Editing a minibinder against an archaeal OB-fold protein

Our target was the Zn-ribbon domain-containing OB-fold protein from Candidatus Bathyarchaeota archaeon.

Target sequence: MEFSIKLSETTIENFYRKLEEGKLVAAKCSKCGVIVFPPRPICPSCYSESLVWIELEKEGEIITYTIIHVAPPSLKPPYVVAVVKLKNNIKIIGMLKEDIDKVKVGLKVKIEVESGEVMEGWPIRPKIVFTAVK

Starting minibinder: GLRDEIYDVLDVFKGHFPDEEDMEEIYEYGLEKAEEVIEEYKDELEDEEELSEEELEEILEEATNKHFHYMVQYAQFNYPKWFNFFFFGNQ

In silico complex, binder last:
Amino acid sequence: MEFSIKLSETTIENFYRKLEEGKLVAAKCSKCGVIVFPPRPICPSCYSESLVWIELEKEGEIITYTIIHVAPPSLKPPYVVAVVKLKNNIKIIGMLKEDIDKVKVGLKVKIEVESGEVMEGWPIRPKIVFTAVK
Amino acid sequence: GLRDEIYDVLDVFKGHFPDEEDMEEIYEYGLEKAEEVIEEYKDELEDEEELSEEELEEILEEATNKHFHYMVQYAQFNYPKWFNFFFFGNQ
């Protein structure tokens, strides 16, 4: 007897492929309707394997942030890391490209995708960057 | 309560970190720092029905910010390859 297990295509690997195409996506469970981010091939709520992609709008607002002044030698402070909330109550963490003086909770941002660089032993991944909306 | 809201906001590392134990370590470190903020405001929080909406929001924001700051600091020093990969695209 041959076993064939078909998992949903809503995996973190495929999330990054969608991101390369300029699409920011989450998984939505077809059975219970829960939105899953980061996407997973199995619903953490009802354990269904029936999930589909939904596209998220690339806008949100900062709910918390930190300005990093002290970092390991491989990094160049200062830089800002933020958590951004989207319409679906999804939270995304990433870098904020903004003047430090303008950073505040509630700041409206756009979500942009930048190319990653090669790292030995790691796949190339696009990175998520936030920029302020005027 | 307020502590639960901090937890919900800062569960953002979940699913992005390859080792669940490392994610928990990062999270617990930051939680210890957020609890310092909660303890600082303990008397005021016990009477929270008397606090204005703005005062509660400020306490939540401060505790959340401290939790997040120390999670980021912990991750960048203890997991530098993952941190660089995730946030900077291997720059």

Every structure and every change in binding you will meet here was predicted by computation, and none was confirmed by measurement.

We began with Phe68Arg, in the binder's third helix, which was predicted to strongly disfavor complex formation relative to the parent, our starting design. The phenylalanine had lain across target strand residues Thr64 through Thr66, Val81 through Val83, and Ile93. With arginine, no reliable pose emerged, probably because this largely nonpolar patch could not accommodate a charge. We kept the parent.

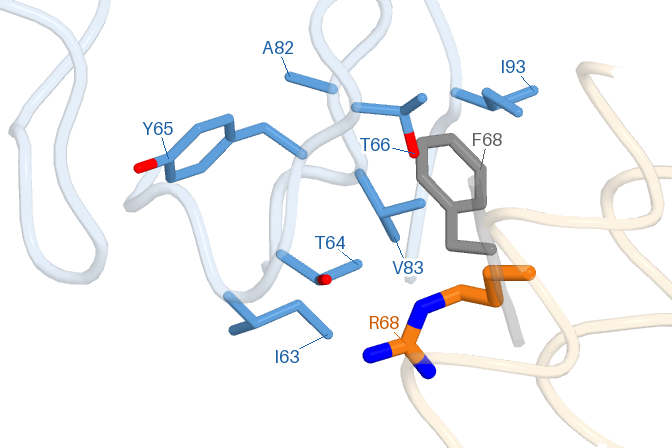
Phe68Arg near target Thr64, Tyr65, Val83 and Ile93, with the old side chain gray, the new one orange and the target's residues blue. These views use one predicted model apiece and draw its polar contacts as dashes; the discussion ignores those that don't recur across predictions.

After Thr64Ser and Gln76Glu, both in the third helix, modelled binding moved far below the parent's. Binder Thr64 had touched the target's own Thr64, while Gln76 had hydrogen-bonded to target Tyr79 and the Val70 backbone. Glutamate lacks the amide's hydrogen-bond donor, a possible explanation, but the complex could not be placed with confidence and either edit might have been responsible. Neither was retained.

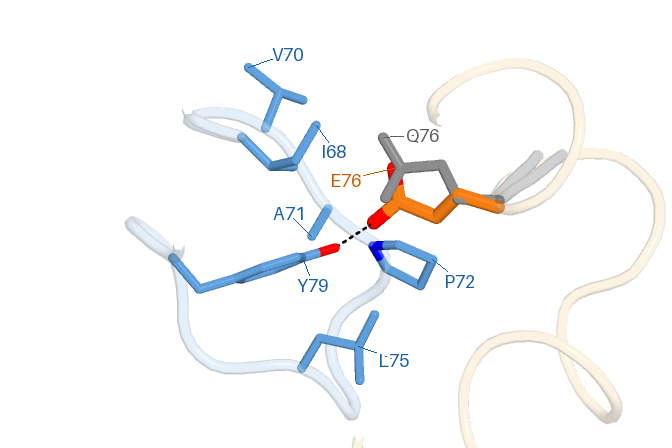
Gln76Glu with target Val70, Ala71, Pro72 and Tyr79.

Val9Tyr, in the first helix, was predicted to roughly preserve the parent's affinity. Valine had touched target Ile63, and the longer tyrosine reached Val83 and Lys91 as well. So there was room for a ring, but filling it brought no evident benefit, and valine stayed.

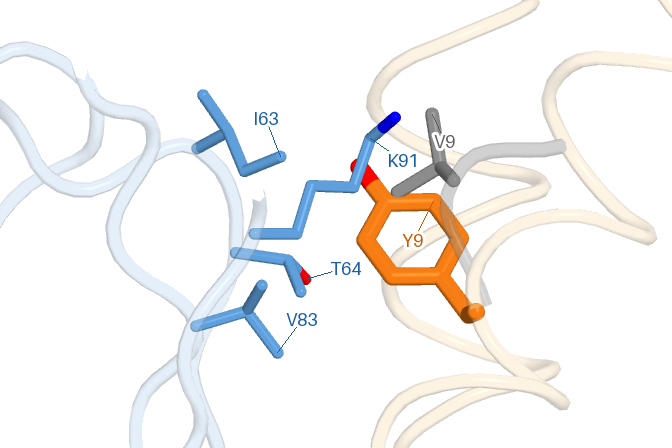
Val9Tyr beside target Ile63, Val83 and Lys91.

Val72Ile with Phe77Val, both in the third helix, seemed to leave predicted complex formation about as in the parent. Isoleucine kept valine's contacts with target Thr66, Ile68 and Val81. Shrinking Phe77 gave up the target loop from Val70 to Pro72, while the binder's tail picked up Arg125 and Trp122 on the target. Gains and losses may have cancelled, and we carried neither edit forward.

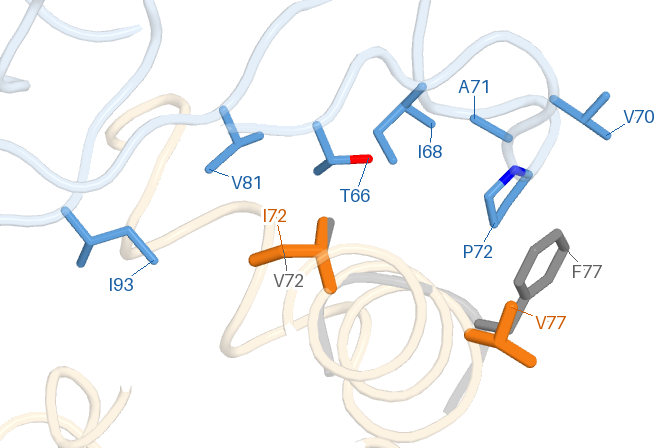
Val72Ile and Phe77Val among target Thr66, Ile68, Val70, Pro72 and Val81.

With Gln91Tyr, at the binder's very tip, computed binding moved neither appreciably up nor down from the parent. Glutamine had only grazed target Glu117, whereas tyrosine settled against Trp122. An aromatic pairing on a presumably mobile tail may be worth little, and the parent stood.

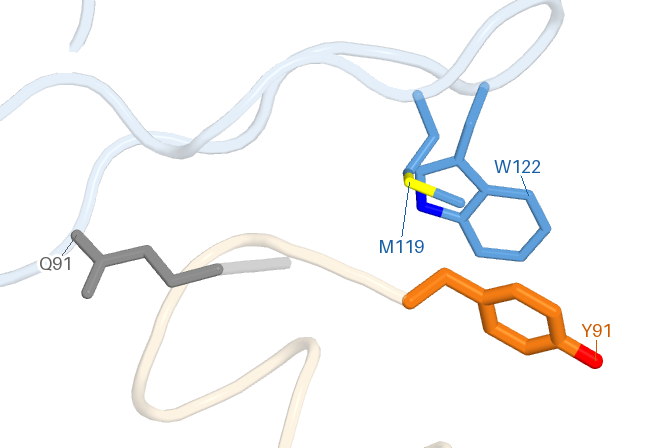
Gln91Tyr near target Met119 and Trp122, with the old binder overlaid on the new pose.

Glu54Asp, in the third helix, was expected to maintain about the parent's affinity. Neither acid made lasting contact with the target, although binder Lys81 now met target Trp122. Shortening a side chain away from the interface, with its charge intact, apparently mattered little. We left it behind.

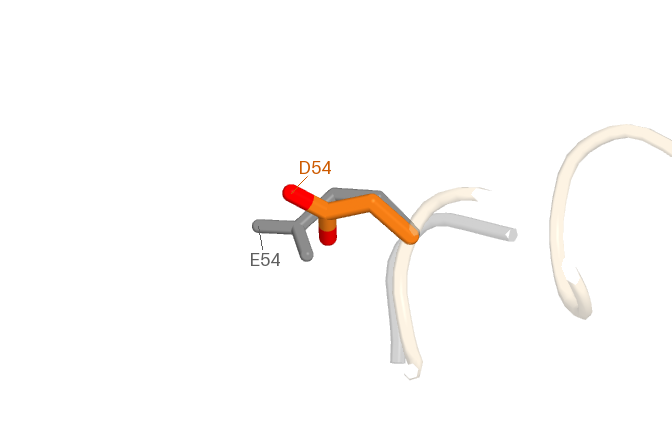
Glu54Asp, with no target residue near enough to be drawn.

Leu10Phe in the first helix, together with Phe83His in the fourth, appeared in the model to leave complex formation much like the parent's. Leucine had only brushed target Thr64, and phenylalanine found no steady partner. The more polar histidine lost Phe83's packing on target Leu75 and Tyr79. Meanwhile, binder Gln73 took over Gln76's hydrogen bond to the target's Val70 backbone. The interface seemed able to adjust, but neither edit was kept.

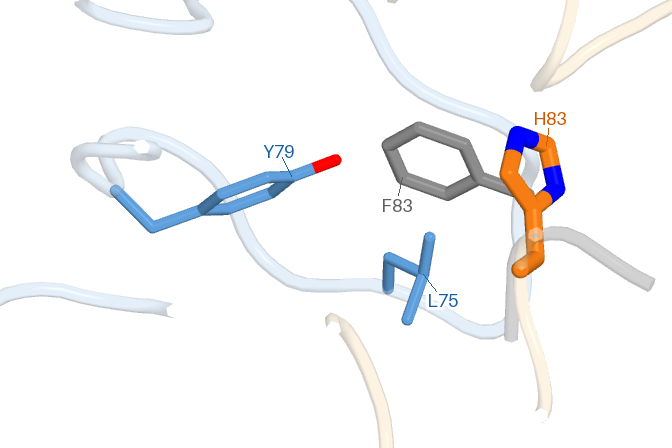
Phe83His beside target Leu75 and Tyr79.

After Phe68Glu and Gln91Trp, modelled binding dropped far beneath the parent's, and both were discarded. No trustworthy pose remained to inspect. The edits came together, but I would suspect the glutamate: the tip had already tolerated a ring, whereas position 68 again brought a charge to the target's nonpolar strand surface.

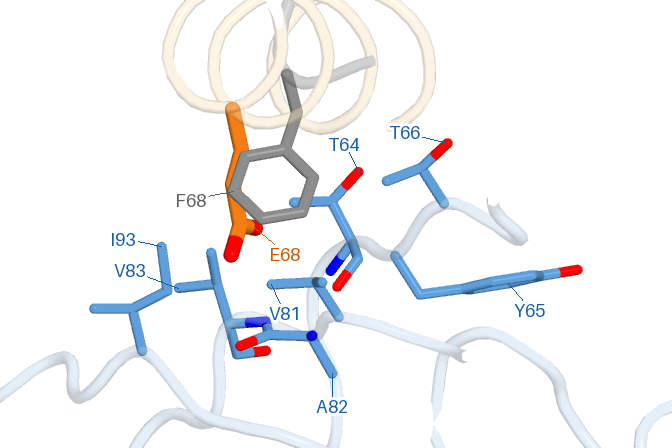
Phe68Glu near target Tyr65, Val81, Val83 and Ile93, with the variant overlaid on the earlier design's pose.

Gly89Leu, in the tail, was predicted to hold affinity near the parent's. Glycine's backbone hydrogen bond to target Glu117 gave way to leucine packing on Leu75. Binder Phe88 gained a contact, while Phe68, Phe83 and Phe87 each lost some packing. It looked like an even trade, and glycine remained.

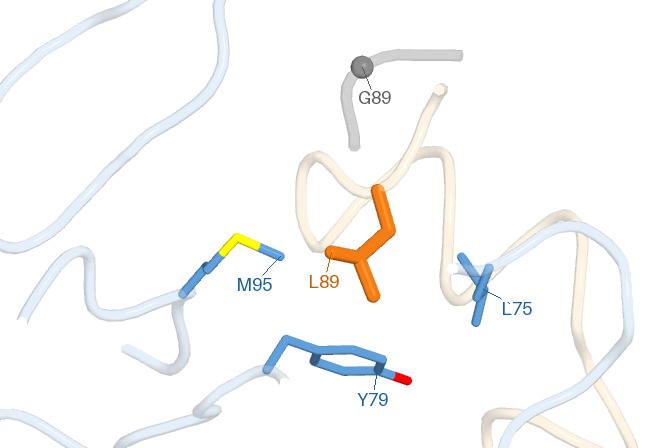
Gly89Leu with target Leu75, Tyr79 and Met95, the old binder superimposed on the new pose.

Phe88Val, in the fourth helix, seemed to make little difference to predicted complex formation against the parent. Valine still touched target Leu75 and Tyr79 but no longer reached Met95. A smaller hydrophobic group apparently sufficed, though we continued with phenylalanine.

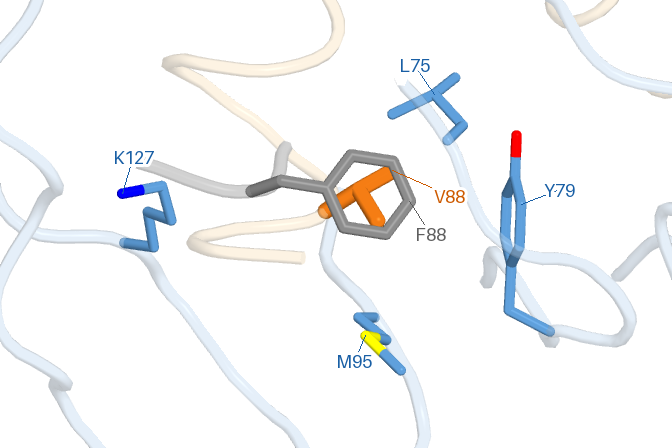
Phe88Val facing target Leu75, Tyr79 and Met95.

Per the model, binding after Gln91Asn stayed level with the parent. A glancing contact with target Glu117 became an equally faint one with Met119. Neither amide seemed to anchor the tail, and the edit was dropped.

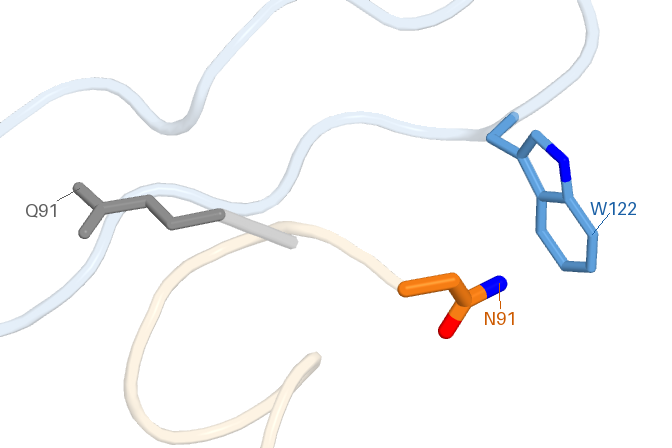
Gln91Asn near target Trp122, with the old binder placed over the new pose.

Phe13Tyr, in the first helix, was predicted to reduce affinity compared with the parent. The ring kept target Ile93 and added Val83, but its neighbors lost out: binder Val9 left target Ile63, and Val12 left Val83 and Ile93. The added hydroxyl may have sat poorly among these nonpolar groups and nudged the helix aside. Phenylalanine stayed.

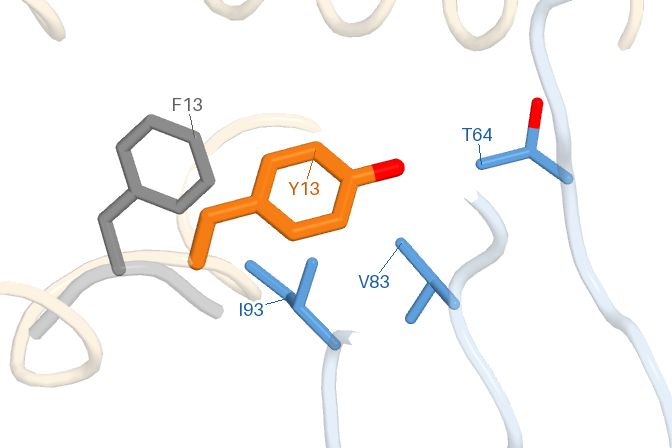
Phe13Tyr with target Thr64, Val83 and Ile93, the old binder overlaid on the new pose.

Gln91Lys appeared to leave modelled complex formation essentially at the parent's level. Where glutamine had hardly engaged, lysine packed on target Gly116 and Val118 and made a backbone hydrogen bond with Glu117. Binder residues 81, 84 and 86 gained contacts too. Notice that a busier interface was not necessarily a more favorable one. We did not adopt it.

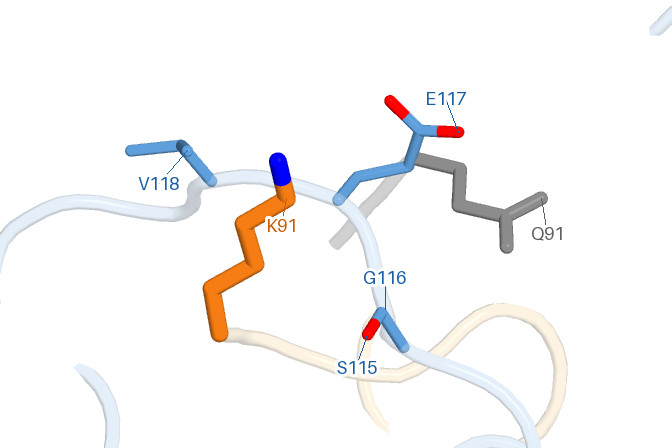
Lys91, from Gln91Lys, alongside target Ser115 through Val118, with the old binder superimposed on the new pose.

With Lys14Gln in the first helix and Gln76Glu, computed binding moved down from the parent. Position 14 merely exchanged a light touch on target Pro38 for one on Arg40. Glutamate 76, however, lost the hydrogen bonds to target Val70 and Tyr79 and the packing on Ala71 and Pro72. Both variants containing Gln76Glu had now fared worse, which implicated it without isolating it. The parent was unchanged.

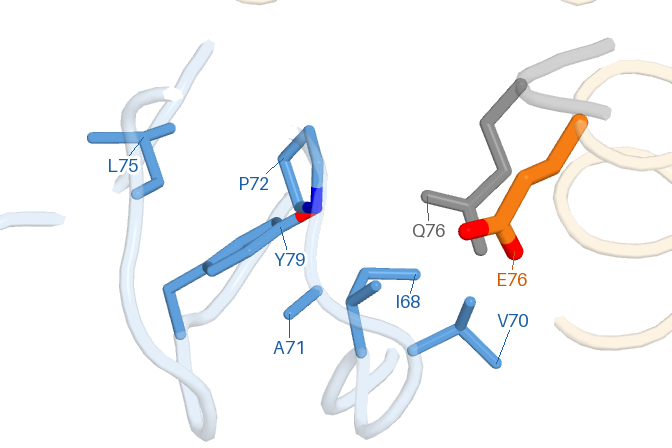
Gln76Glu beside target Ile68, Val70, Pro72 and Tyr79.

Phe85Asn, in the fourth helix, was predicted to greatly enhance affinity over the parent. Phenylalanine had packed on target Trp122 and Arg125, yet asparagine had no steady partner. Elsewhere, binder Asp8 met target Lys91, Asn65 packed on Tyr65, Val9 shifted from Ile63 to Thr64, and Val12 lost Val83. Perhaps removing the ring let the binder seat better, although the contacts did not really explain so large a gain. This variant became the parent.

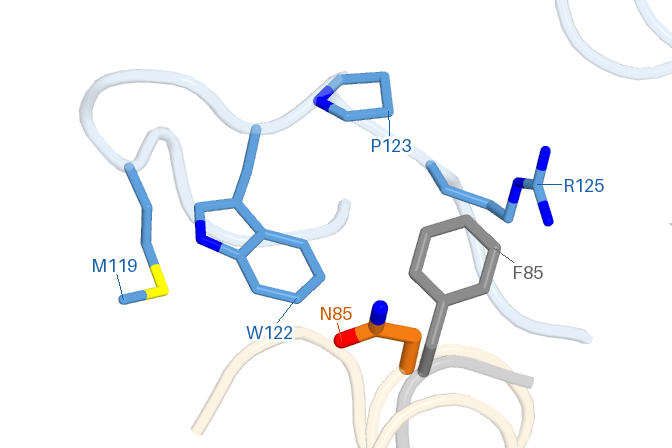
Phe85Asn near target Met119, Trp122, Pro123 and Arg125.

Val72Ile, alone this time, seemed to strongly disfavor the predicted complex relative to the new parent. Isoleucine touched the same target residues, Thr66, Ile68 and Val81. But binder Val9 and Asn65 lost packing, and Gly15 lost its backbone hydrogen bond to target Arg40, while Val12 regained Val83. The extra methyl group may have disturbed the new seating. Remember that it had been tolerated on the earlier parent alongside Phe77Val, so context apparently mattered. We kept valine.

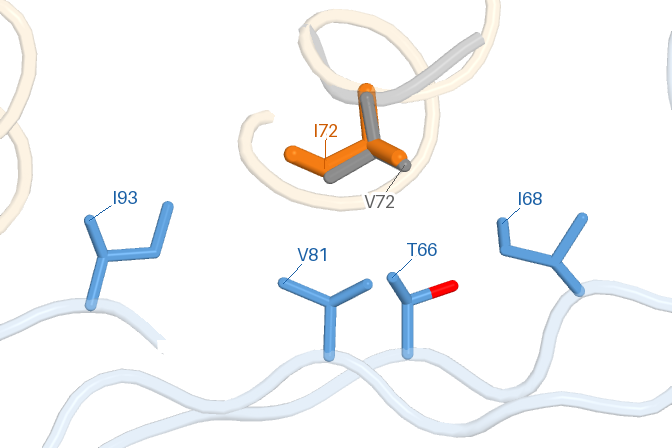
Val72Ile against target Thr66, Ile68, Val81 and Ile93.

After Phe68Thr, modelled binding moved neither clearly above nor below the parent. Threonine gave up much of the ring's reach, retaining target Thr64 and Tyr65 and adding a hydrogen bond to Thr64. The earlier trouble here may therefore have come from charge more than from losing the ring, though the parent had changed in between. Phenylalanine was retained.

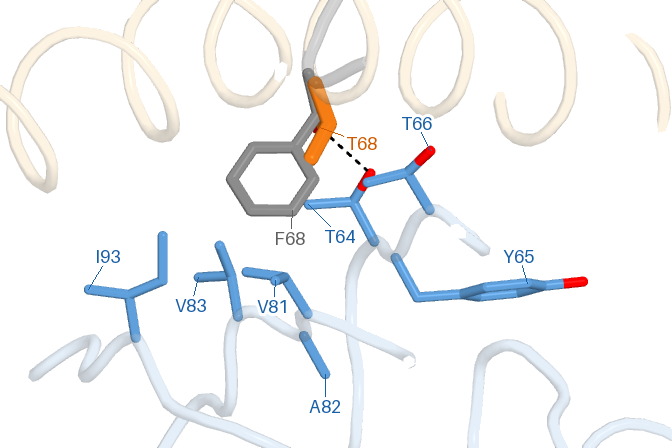
Phe68Thr with target Thr64, Tyr65, Thr66, Val81 and Val83.

Lys14Ala with His16Tyr, both in the first helix, was predicted to enhance affinity compared with the parent. Lysine had lacked a steady partner, and alanine only skimmed target Arg40. Histidine had by now packed on target Phe37, Pro38 and Ile93. Tyrosine kept these, added Phe15, and hydrogen-bonded through its hydroxyl to the Ile93 backbone and through its own backbone to the target's Tyr16. Binder Val12, Asn85 and Phe86 gained packing, while Val9 and Asn65 lost contacts with target Thr64. A longer ring with a satisfied hydroxyl was the likelier contributor, but the edits were never separated. Both were carried forward.

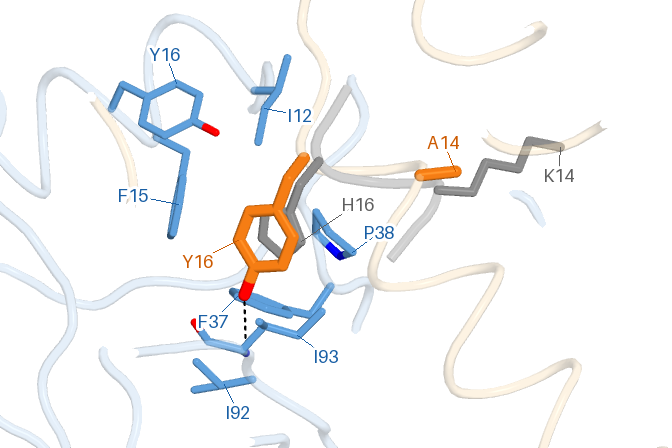
His16Tyr and Lys14Ala, shown with target Phe15, Tyr16, Phe37, Pro38 and Ile93.

That gave us the best design overall, carrying Lys14Ala, His16Tyr and Phe85Asn. It was predicted to bind far better than the start, with a confidently modelled interface.

Final minibinder: GLRDEIYDVLDVFAGYFPDEEDMEEIYEYGLEKAEEVIEEYKDELEDEEELSEEELEEILEEATNKHFHYMVQYAQFNYPKWFNNFFFGNQ

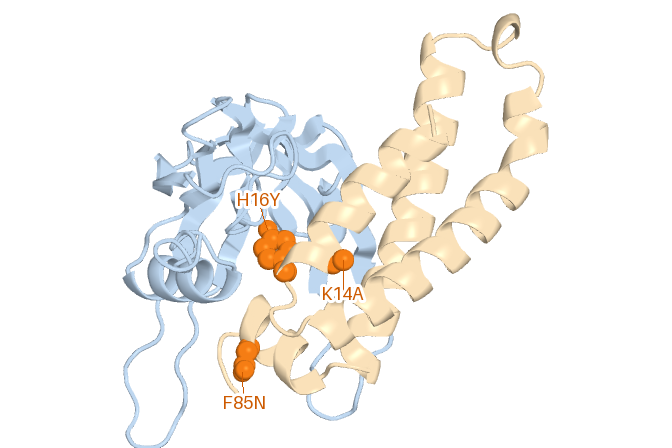
The whole final complex, with the target pale blue, the binder pale orange and the side chains that differ from the start as orange spheres.

So what did this target want? The predictions favored uncharged side chains over its strand surface around Val81, Val83 and Ile93. Binder Phe13, Phe68, Val72 and Phe87 covered that surface, although threonine could stand in at 68. Polar groups lay alongside: binder Asn65 and His69 hydrogen-bonded to the target's Tyr65 backbone and Thr66, Gln76 to the Val70 backbone and Tyr79, and Asp8 formed a salt bridge with Lys91. These supporting positions were mostly left unedited, so their roles rested largely on the modelled structure.

The predictions also favored asparagine over phenylalanine at binder position 85, and tyrosine at 16, paired with alanine at 14, to pack near target Phe37 and Pro38 while reaching the Ile93 backbone. They argued against charge at 68, a hydroxyl on the ring at 13, isoleucine at 72 once Asn85 was present and, less certainly, glutamate at 76. Extra contacts from position 9 or the tail brought no predicted advantage.